A largely helical protein surface that mixes leucines and alanines with charged side chains poses a chemical problem: a binder must cover the greasy parts while leaving the charges either paired or in water. Here that surface belongs to a YdhG-like domain-containing protein from Cellulomonas, and the binder is a nanobody. All structures and outcomes below are computed, and none is measured.

Target sequence: MARGDAPASTVEEYLDALPAADAAALRRVRDEILALVPGGDQRISYQVPCVTYRDRPLVSLSRARDHLSLHLQSPPLARALAGTVTDVRWSGATAHFTADAPPSRATLEQVVRGRIAEVDARLDARSAGRG

Starting nanobody: QWQLVESGGGLVQAGGSLRLSCTASGFTISSYVMGWYRQTAGNEREWVAFILFPGFTLYADSVKGRFTISRDNAKNTVYLQMNSLKPEDTAVYYCAAQDASRLSVRPEEMQYWGQGTPVTVSS

This is the structural model for those sequences.
Amino acid sequence: MARGDAPASTVEEYLDALPAADAAALRRVRDEILALVPGGDQRISYQVPCVTYRDRPLVSLSRARDHLSLHLQSPPLARALAGTVTDVRWSGATAHFTADAPPSRATLEQVVRGRIAEVDARLDARSAGRG
Amino acid sequence: QWQLVESGGGLVQAGGSLRLSCTASGFTISSYVMGWYRQTAGNEREWVAFILFPGFTLYADSVKGRFTISRDNAKNTVYLQMNSLKPEDTAVYYCAAQDASRLSVRPEEMQYWGQGTPVTVSS
């Protein structure tokens, strides 16, 4: 677990405080996700790394004592993927994995595609009575 | 070379149903994100429904519970079942496709469009 009591202010500070294998795995997953996300960025949100798309949260990553987590922030997407995606362990809207068994690229592509579609749909929705 | 052809539009009374079809030629829809958009006069095209992969469909709030998107890969066709139609559903409906390797589903990012099928819902 991370040393010290102060929360990390950057994604790299968060990752640098983790055990080496966990940090490397999360950094790899973060890099793969950022490569998939058009105009994607990252920040700390609620004390964990958060990948953003169009300035909205897309997914988050965290480390717990005995596992790593990819937080989809979408229960419907997680339910849809849980039927066919088995390289992670599903808990609600969260995919759990370990440093030696990270999600496959195919899994990350499906997560990112679903989340991008949800963000696009929400931001491009029109209010009743507009133009 | 490629083509998306919509059919099934027409005039229907409020409360009625229509089933739109969109058949692709020149490419196989199984490797594409497929969706429906609609456009009313004087407005931009608005998203209606997407089918991204098995078990994951998205709907605009205005049609949720009334419209169902589905696909039949063997017939290379995507459908929009429209139930409980309202006059506000009057629009030209467009089928659209995007290669699954591209991730944004915004209308300006869609690669292929049909010519549209008009739907009029009378009160």
């Amino acid at each position: 677990m991370a040393r010290g009591d102060a929360p990390a202010s950057t994604v790299e500070e968060y990752l640098d405080a983790l055990p080496a294998a966990d940090a490397a795995a999360l950094r790899r997953v973060r890099d793969e996700i950022l490569a998939l996300v058009p105009g994607g960025d990252q920040r700390i949100s609620y004390q964990v790394p958060c990948v953003t798309y169009r300035d909205r949260p897309l997914v988050s990553l965290s480390r717990a004592r005995d596992h790593l987590s990819l937080h989809l922030q979408s229960p419907p997407l997680a339910r849809a993927l849980a039927g066919t995606v088995t390289d992670v362990r599903w808990s609600g809207a969260t995919a759990h994995f370990t440093a030696d068994a990270p999600p496959s690229r195919a899994t990350l592509e499906q997560v990112v595609r679903g989340r991008i579609a949800e963000v696009d749909a929400r931001l491009d929705a029109r209010s009743a009575g507009r133009g | 070379q490629w083509q998306l052809v919509e059919s099934g539009g027409g005039l229907v009374q409020a409360g009625g149903s229509l089933r739109l079809s969109c058949t692709a030629s020149g490419f196989t829809i199984s490797s594409y994100v497929m969706g429906w958009y609609r456009q009313t006069a004087g407005n931009e095209r608005e998203w209606v429904a997407f089918i991204l992969f098995p078990g994951f469909t998205l709907y605009a709030d205005s049609v949720k519970g009334r419209f169902t998107i589905s696909r039949d890969n063997a017939k290379n066709t995507v459908y929009l079942q429209m139930n409980s139609l309202k006059p506000e559903d009057t629009a030209v409906y467009y089928c659209a496709a995007q290669d699954a390797s591209r991730l944004s589903v915004r209308p300006e990012e869609m690669q292929y469009w049909g010519q549209g099928t008009p739907v009029t819902v009378s009160s």

Residues are numbered sequentially along each chain, not by an antibody scheme. Each variant is compared with the reference, the best design so far, which is initially the starting nanobody.

What happens with Arg106→Lys, in the binder's CDR3 loop?

Prediction: A loss in binding. Arg106 lies against target Arg54 and Asp120, despite sharing a positive charge with the former. Lysine keeps that charge, yet the variant cannot be placed confidently, suggesting that arginine's shape matters.

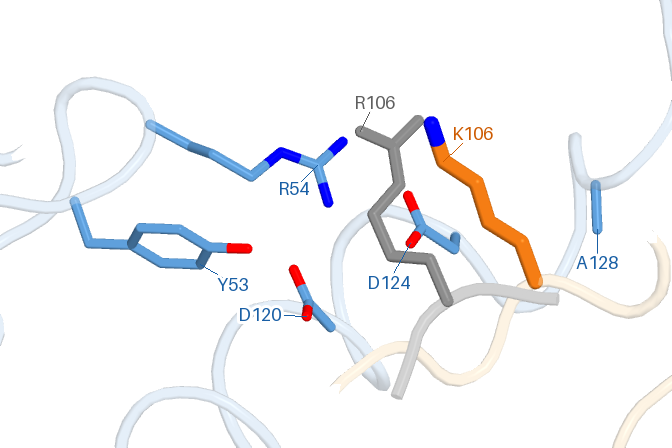
Arg106→Lys near target Arg54 and Asp120, with the old side chain gray, the new one orange and target residues blue. These views use one predicted model apiece and draw its polar contacts as dashes; some don't hold up in repeat predictions, and the text doesn't count them.

How does Phe53→Asn, in CDR2, fare?

Prediction: This variant is predicted to bind far worse. Phe53 covers target Leu77, Ala80 and Leu81, a nonpolar helical patch that probably suits an amide poorly. No reliable binding geometry emerges.

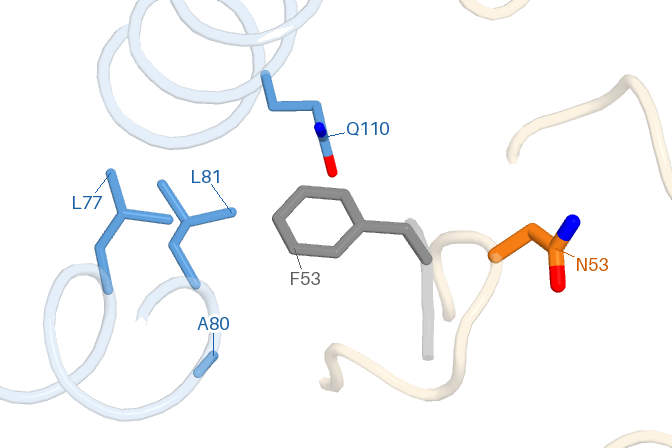
Phe53→Asn, overlaid on the reference pose, with target Leu77, Ala80 and Leu81.

What does Phe56→Pro do in the same loop?

Prediction: It brings a loss. The aromatic ring touches target Pro76, Leu77, Ala80, Gly114 and Glu118, bridging two helical stretches. Proline has less reach and may distort the loop, although its placement is uncertain.

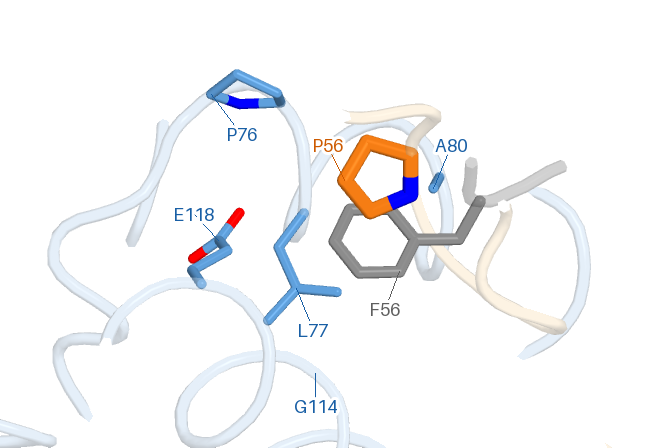
Phe56→Pro with target Pro76, Leu77, Ala80, Gly114 and Glu118.

What about a small nonpolar side chain, as in Phe53→Ala?

Prediction: Binding is expected to be worse, and the complex is poorly defined. Alanine is chemically compatible with the target's leucines but is presumably too short to cover them.

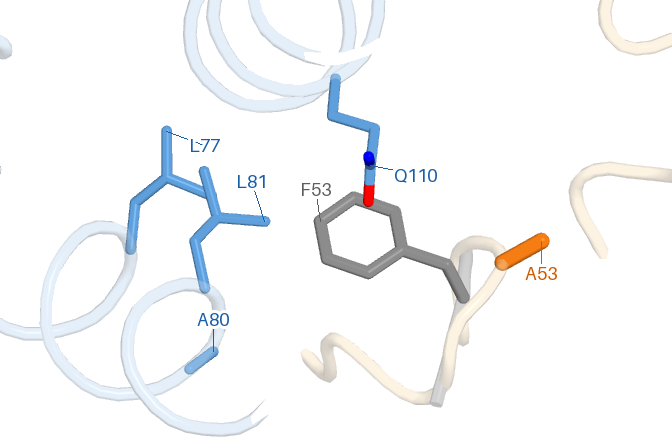
Phe53→Ala beside target Leu77, Ala80 and Leu81.

How does the binder respond to Arg106→Asn, which removes a charge?

Prediction: A large loss follows, with no dependable pose. Any relief from repulsion by target Arg54 seems outweighed by giving up the long side chain that rests against it and Asp120.

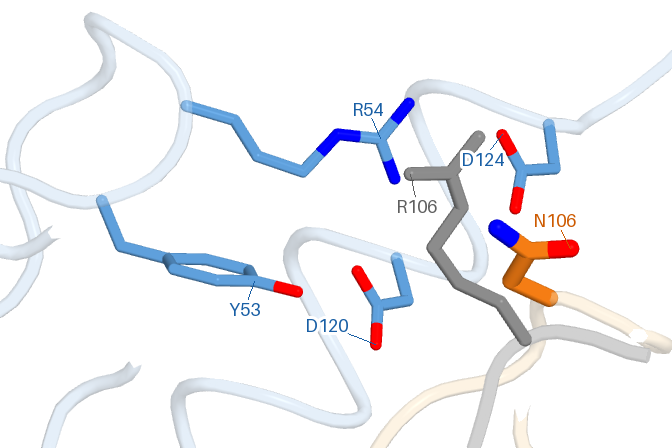
Arg106→Asn, superimposed on the reference pose, near target Arg54 and Asp120.

What comes of Val33→Gln, in CDR1?

Prediction: The variant is predicted to bind worse. Valine sits against target Arg113. The longer, polar glutamine may fit that space less well, but the modelled complex is too uncertain to show how.

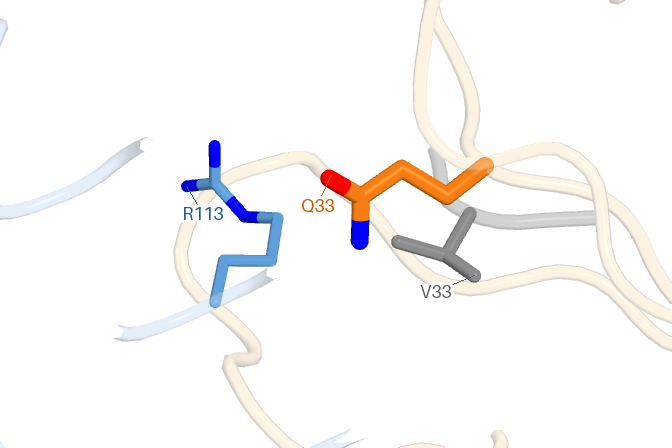
Val33→Gln next to target Arg113.

Back in CDR2, what is the effect of Phe56→Thr?

Prediction: The loss is large. Small, polar threonine probably cannot span the surface from target Pro76 to Glu118 as the ring does, and the nanobody finds no convincing position.

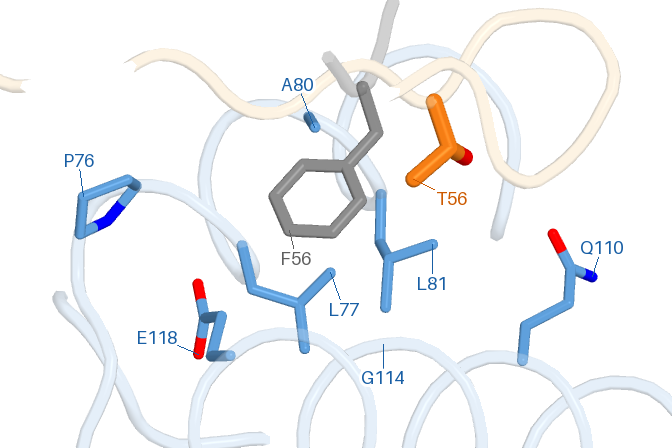
Phe56→Thr among target Pro76, Leu77, Ala80, Gly114 and Glu118.

And Phe53→Gly?

Prediction: Much worse binding is expected, with the pose unresolved. Glycine offers no side chain to target Leu77, Ala80 and Leu81, and it may loosen the loop. Alanine's milder loss suggests that even a methyl group is worth something here.

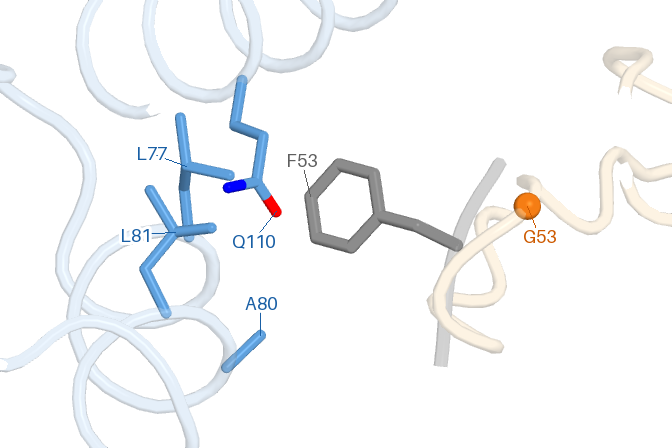
Phe53→Gly, laid over the reference pose, with target Leu77, Ala80 and Leu81.

What if Ala100→Asp puts an acid into CDR3?

Prediction: The result is a large loss. Ala100 hydrogen-bonds to target Arg113 through its backbone. Aspartate could in principle pair with arginine, but no trustworthy complex appears, so it may instead upset the local backbone arrangement.

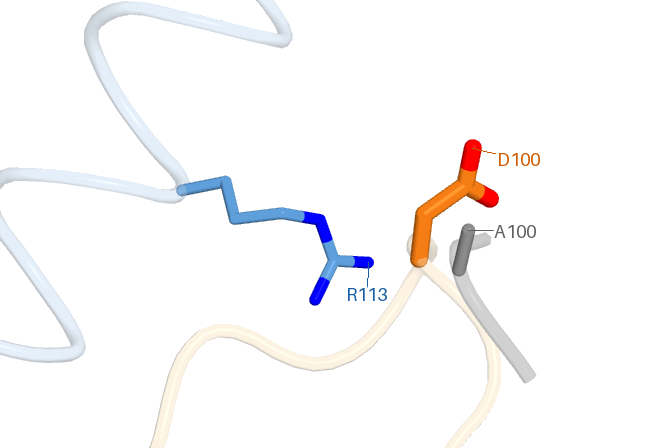
Ala100→Asp, overlaid on the reference pose, beside target Arg113.

What does a positive charge do in CDR2, with Phe56→Arg?

Prediction: Binding falls sharply in the model. Target Glu118 offers a possible partner, but the rest of the ring's footprint, including Pro76, Leu77 and Ala80, is mostly nonpolar and probably a costly place to bury a charge. The variant settles into no clear pose.

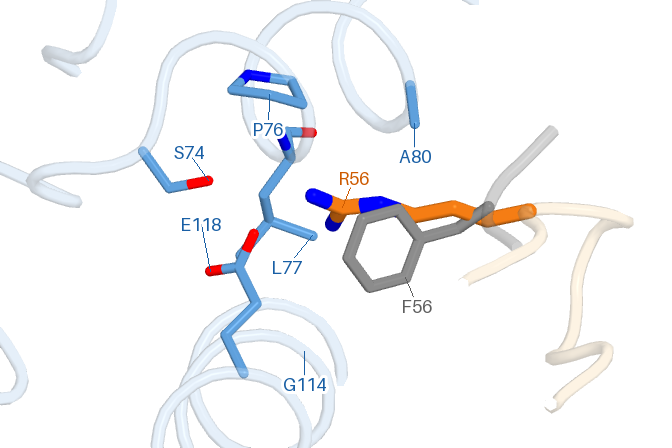
Phe56→Arg, placed on the reference pose, with target Pro76, Leu77, Ala80 and Glu118.

How does Arg102→Gly, in CDR3, compare?

Prediction: It is predicted to bind far worse. Binder Arg102 uses its backbone to hydrogen-bond to target Arg113. Glycine retains those atoms, yet the variant's placement is unreliable, perhaps because a more flexible loop holds them less steadily.

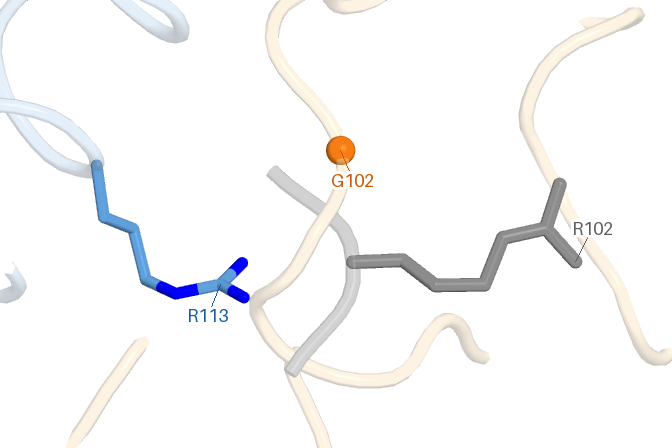
Arg102→Gly, superimposed on the reference pose, with target Arg113.

What follows from Ser104→Val in this loop?

Prediction: Modelled binding is essentially unchanged, and the reference stays. Serine's hydrogen bond to target Asp120 disappears, the pose shifts, and valine only grazes target Pro38, Tyr53, Ile116 and Asp120. That hydrogen bond therefore looks dispensable.

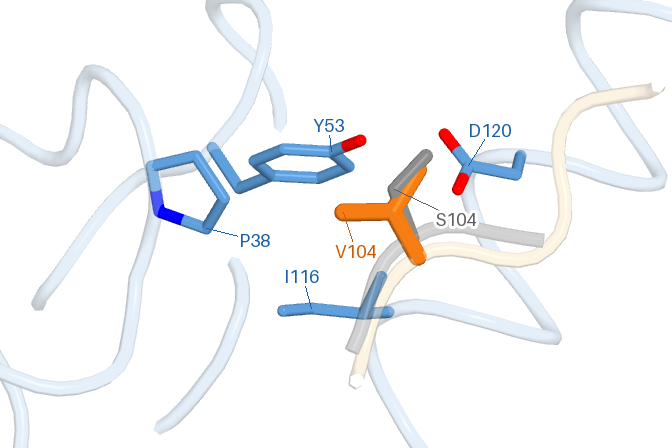
Ser104→Val with target Pro38, Tyr53, Ile116 and Asp120.

Next door, how does Leu103→Tyr fare?

Prediction: This variant is predicted to bind better and becomes the reference. Leucine rests against target Leu36, Arg113 and Ile116, and tyrosine keeps those contacts while also reaching Val112. The larger ring probably fills this mostly nonpolar site more completely.

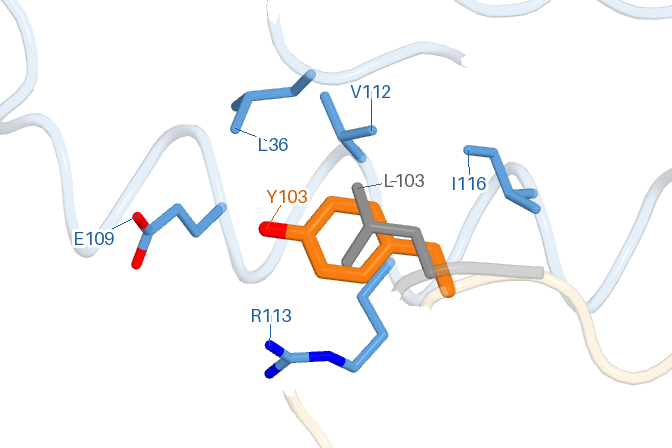
Leu103→Tyr among target Leu36, Glu109, Val112, Arg113 and Ile116.

With Tyr103 in place, what does Val105→Ala do in CDR3?

Prediction: The mutation gives a loss, so valine stays. Val105 lies against target Ala117 and Asp120 and hydrogen-bonds to the latter through its backbone. Alanine keeps that bond and the Ala117 contact but no longer packs against Asp120. Binder Pro107 gains a contact with target Asp124, apparently too little to compensate.

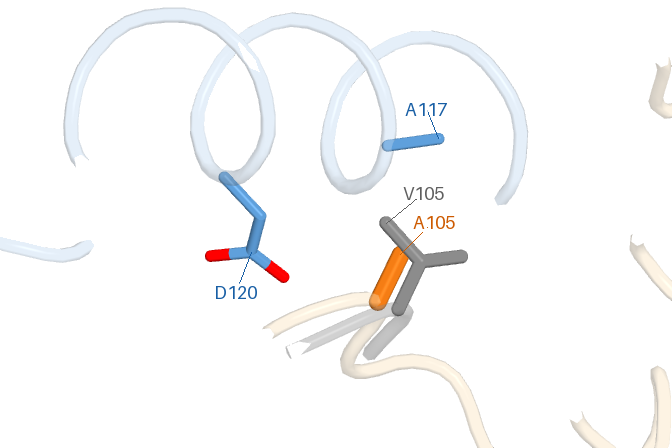
Val105→Ala beside target Ala117 and Asp120.

What comes of Pro107→Lys, further along CDR3?

Prediction: A large gain makes this the reference, carrying both Tyr103 and Lys107. Proline only brushes target Asp124, whereas lysine forms a backbone hydrogen bond to it. Proline has no backbone NH to donate, so the benefit may owe more to the main chain than to lysine's charge.

The interface also adjusts elsewhere. Binder Glu46 now meets target Ala128, and binder Phe50 meets target Ala121, which may contribute. The gain comes even though binder Glu108 approaches the like-charged target Asp124 and binder Ser104 loses its hydrogen bond to target Asp120.

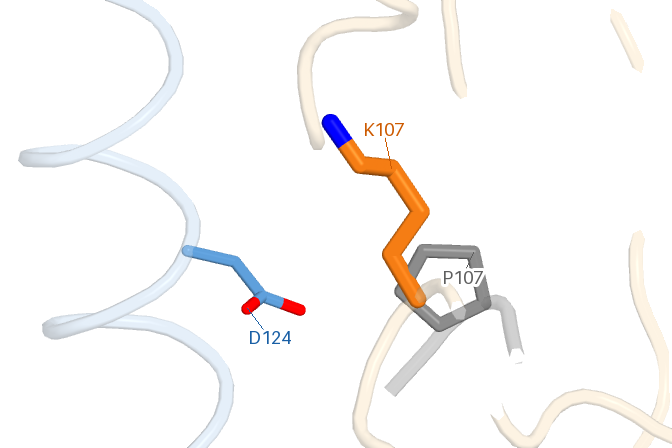
Pro107→Lys next to target Asp124.

What happens with Tyr103→Ser on this background?

Prediction: Worse binding is expected, and tyrosine is kept. In the reference, Tyr103 nestles against target Glu109, Val112, Arg113 and Ile116 and hydrogen-bonds to Arg113. Serine instead hydrogen-bonds to the backbone of target Leu36 and touches Pro38. These contacts seem a poor substitute for the ring's broad coverage.

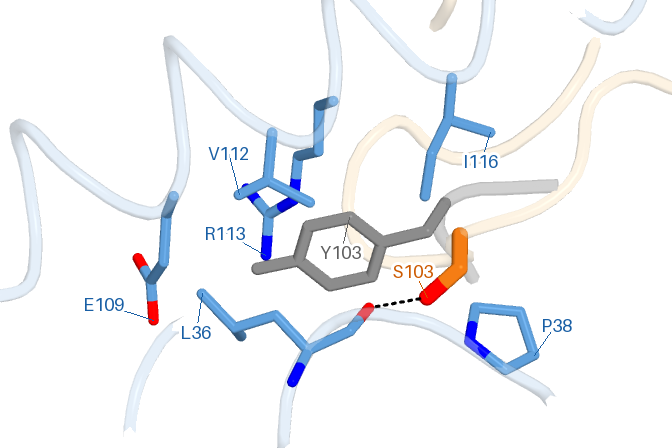
Tyr103→Ser with target Leu36, Pro38, Glu109, Val112, Arg113 and Ile116.

The best design overall carries Leu103→Tyr and Pro107→Lys. It is predicted to bind far better than the starting nanobody, with a confidently modelled interface.

Final nanobody: QWQLVESGGGLVQAGGSLRLSCTASGFTISSYVMGWYRQTAGNEREWVAFILFPGFTLYADSVKGRFTISRDNAKNTVYLQMNSLKPEDTAVYYCAAQDASRYSVRKEEMQYWGQGTPVTVSS

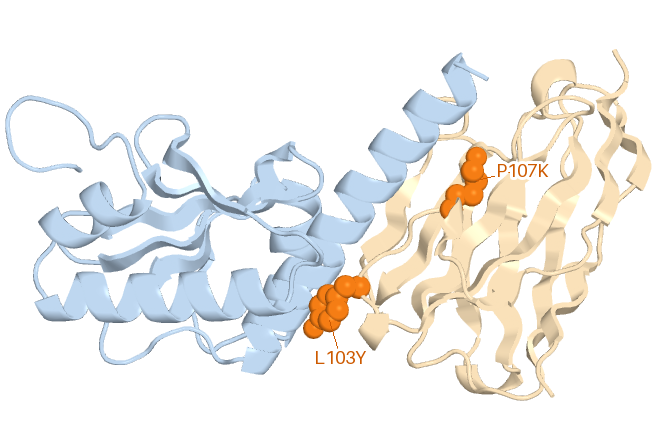
The whole final complex, with the target pale blue, the binder pale orange and the Tyr103 and Lys107 side chains as orange spheres.

For this target, the predictions favor aromatic side chains over the nonpolar parts of its helices: binder Phe53 at target Leu81, Phe56 across target Pro76, Leu77, Ala80 and Gly114, and Tyr103 against target Val112, Arg113 and Ile116. They also favor a CDR3 backbone that can hydrogen-bond along the target's helix, from binder Ala100 to Arg113, from Val105 and Arg106 to Asp120, and from Lys107 to Asp124. Among the side chains tried, valine is preferred at binder positions 33 and 105 and arginine at 106, while 104 accepts serine or valine.

The predictions argue against small or polar replacements for the binder's aromatic rings, a positive charge at position 56, aspartate at 100, glycine at 102 and proline at 107.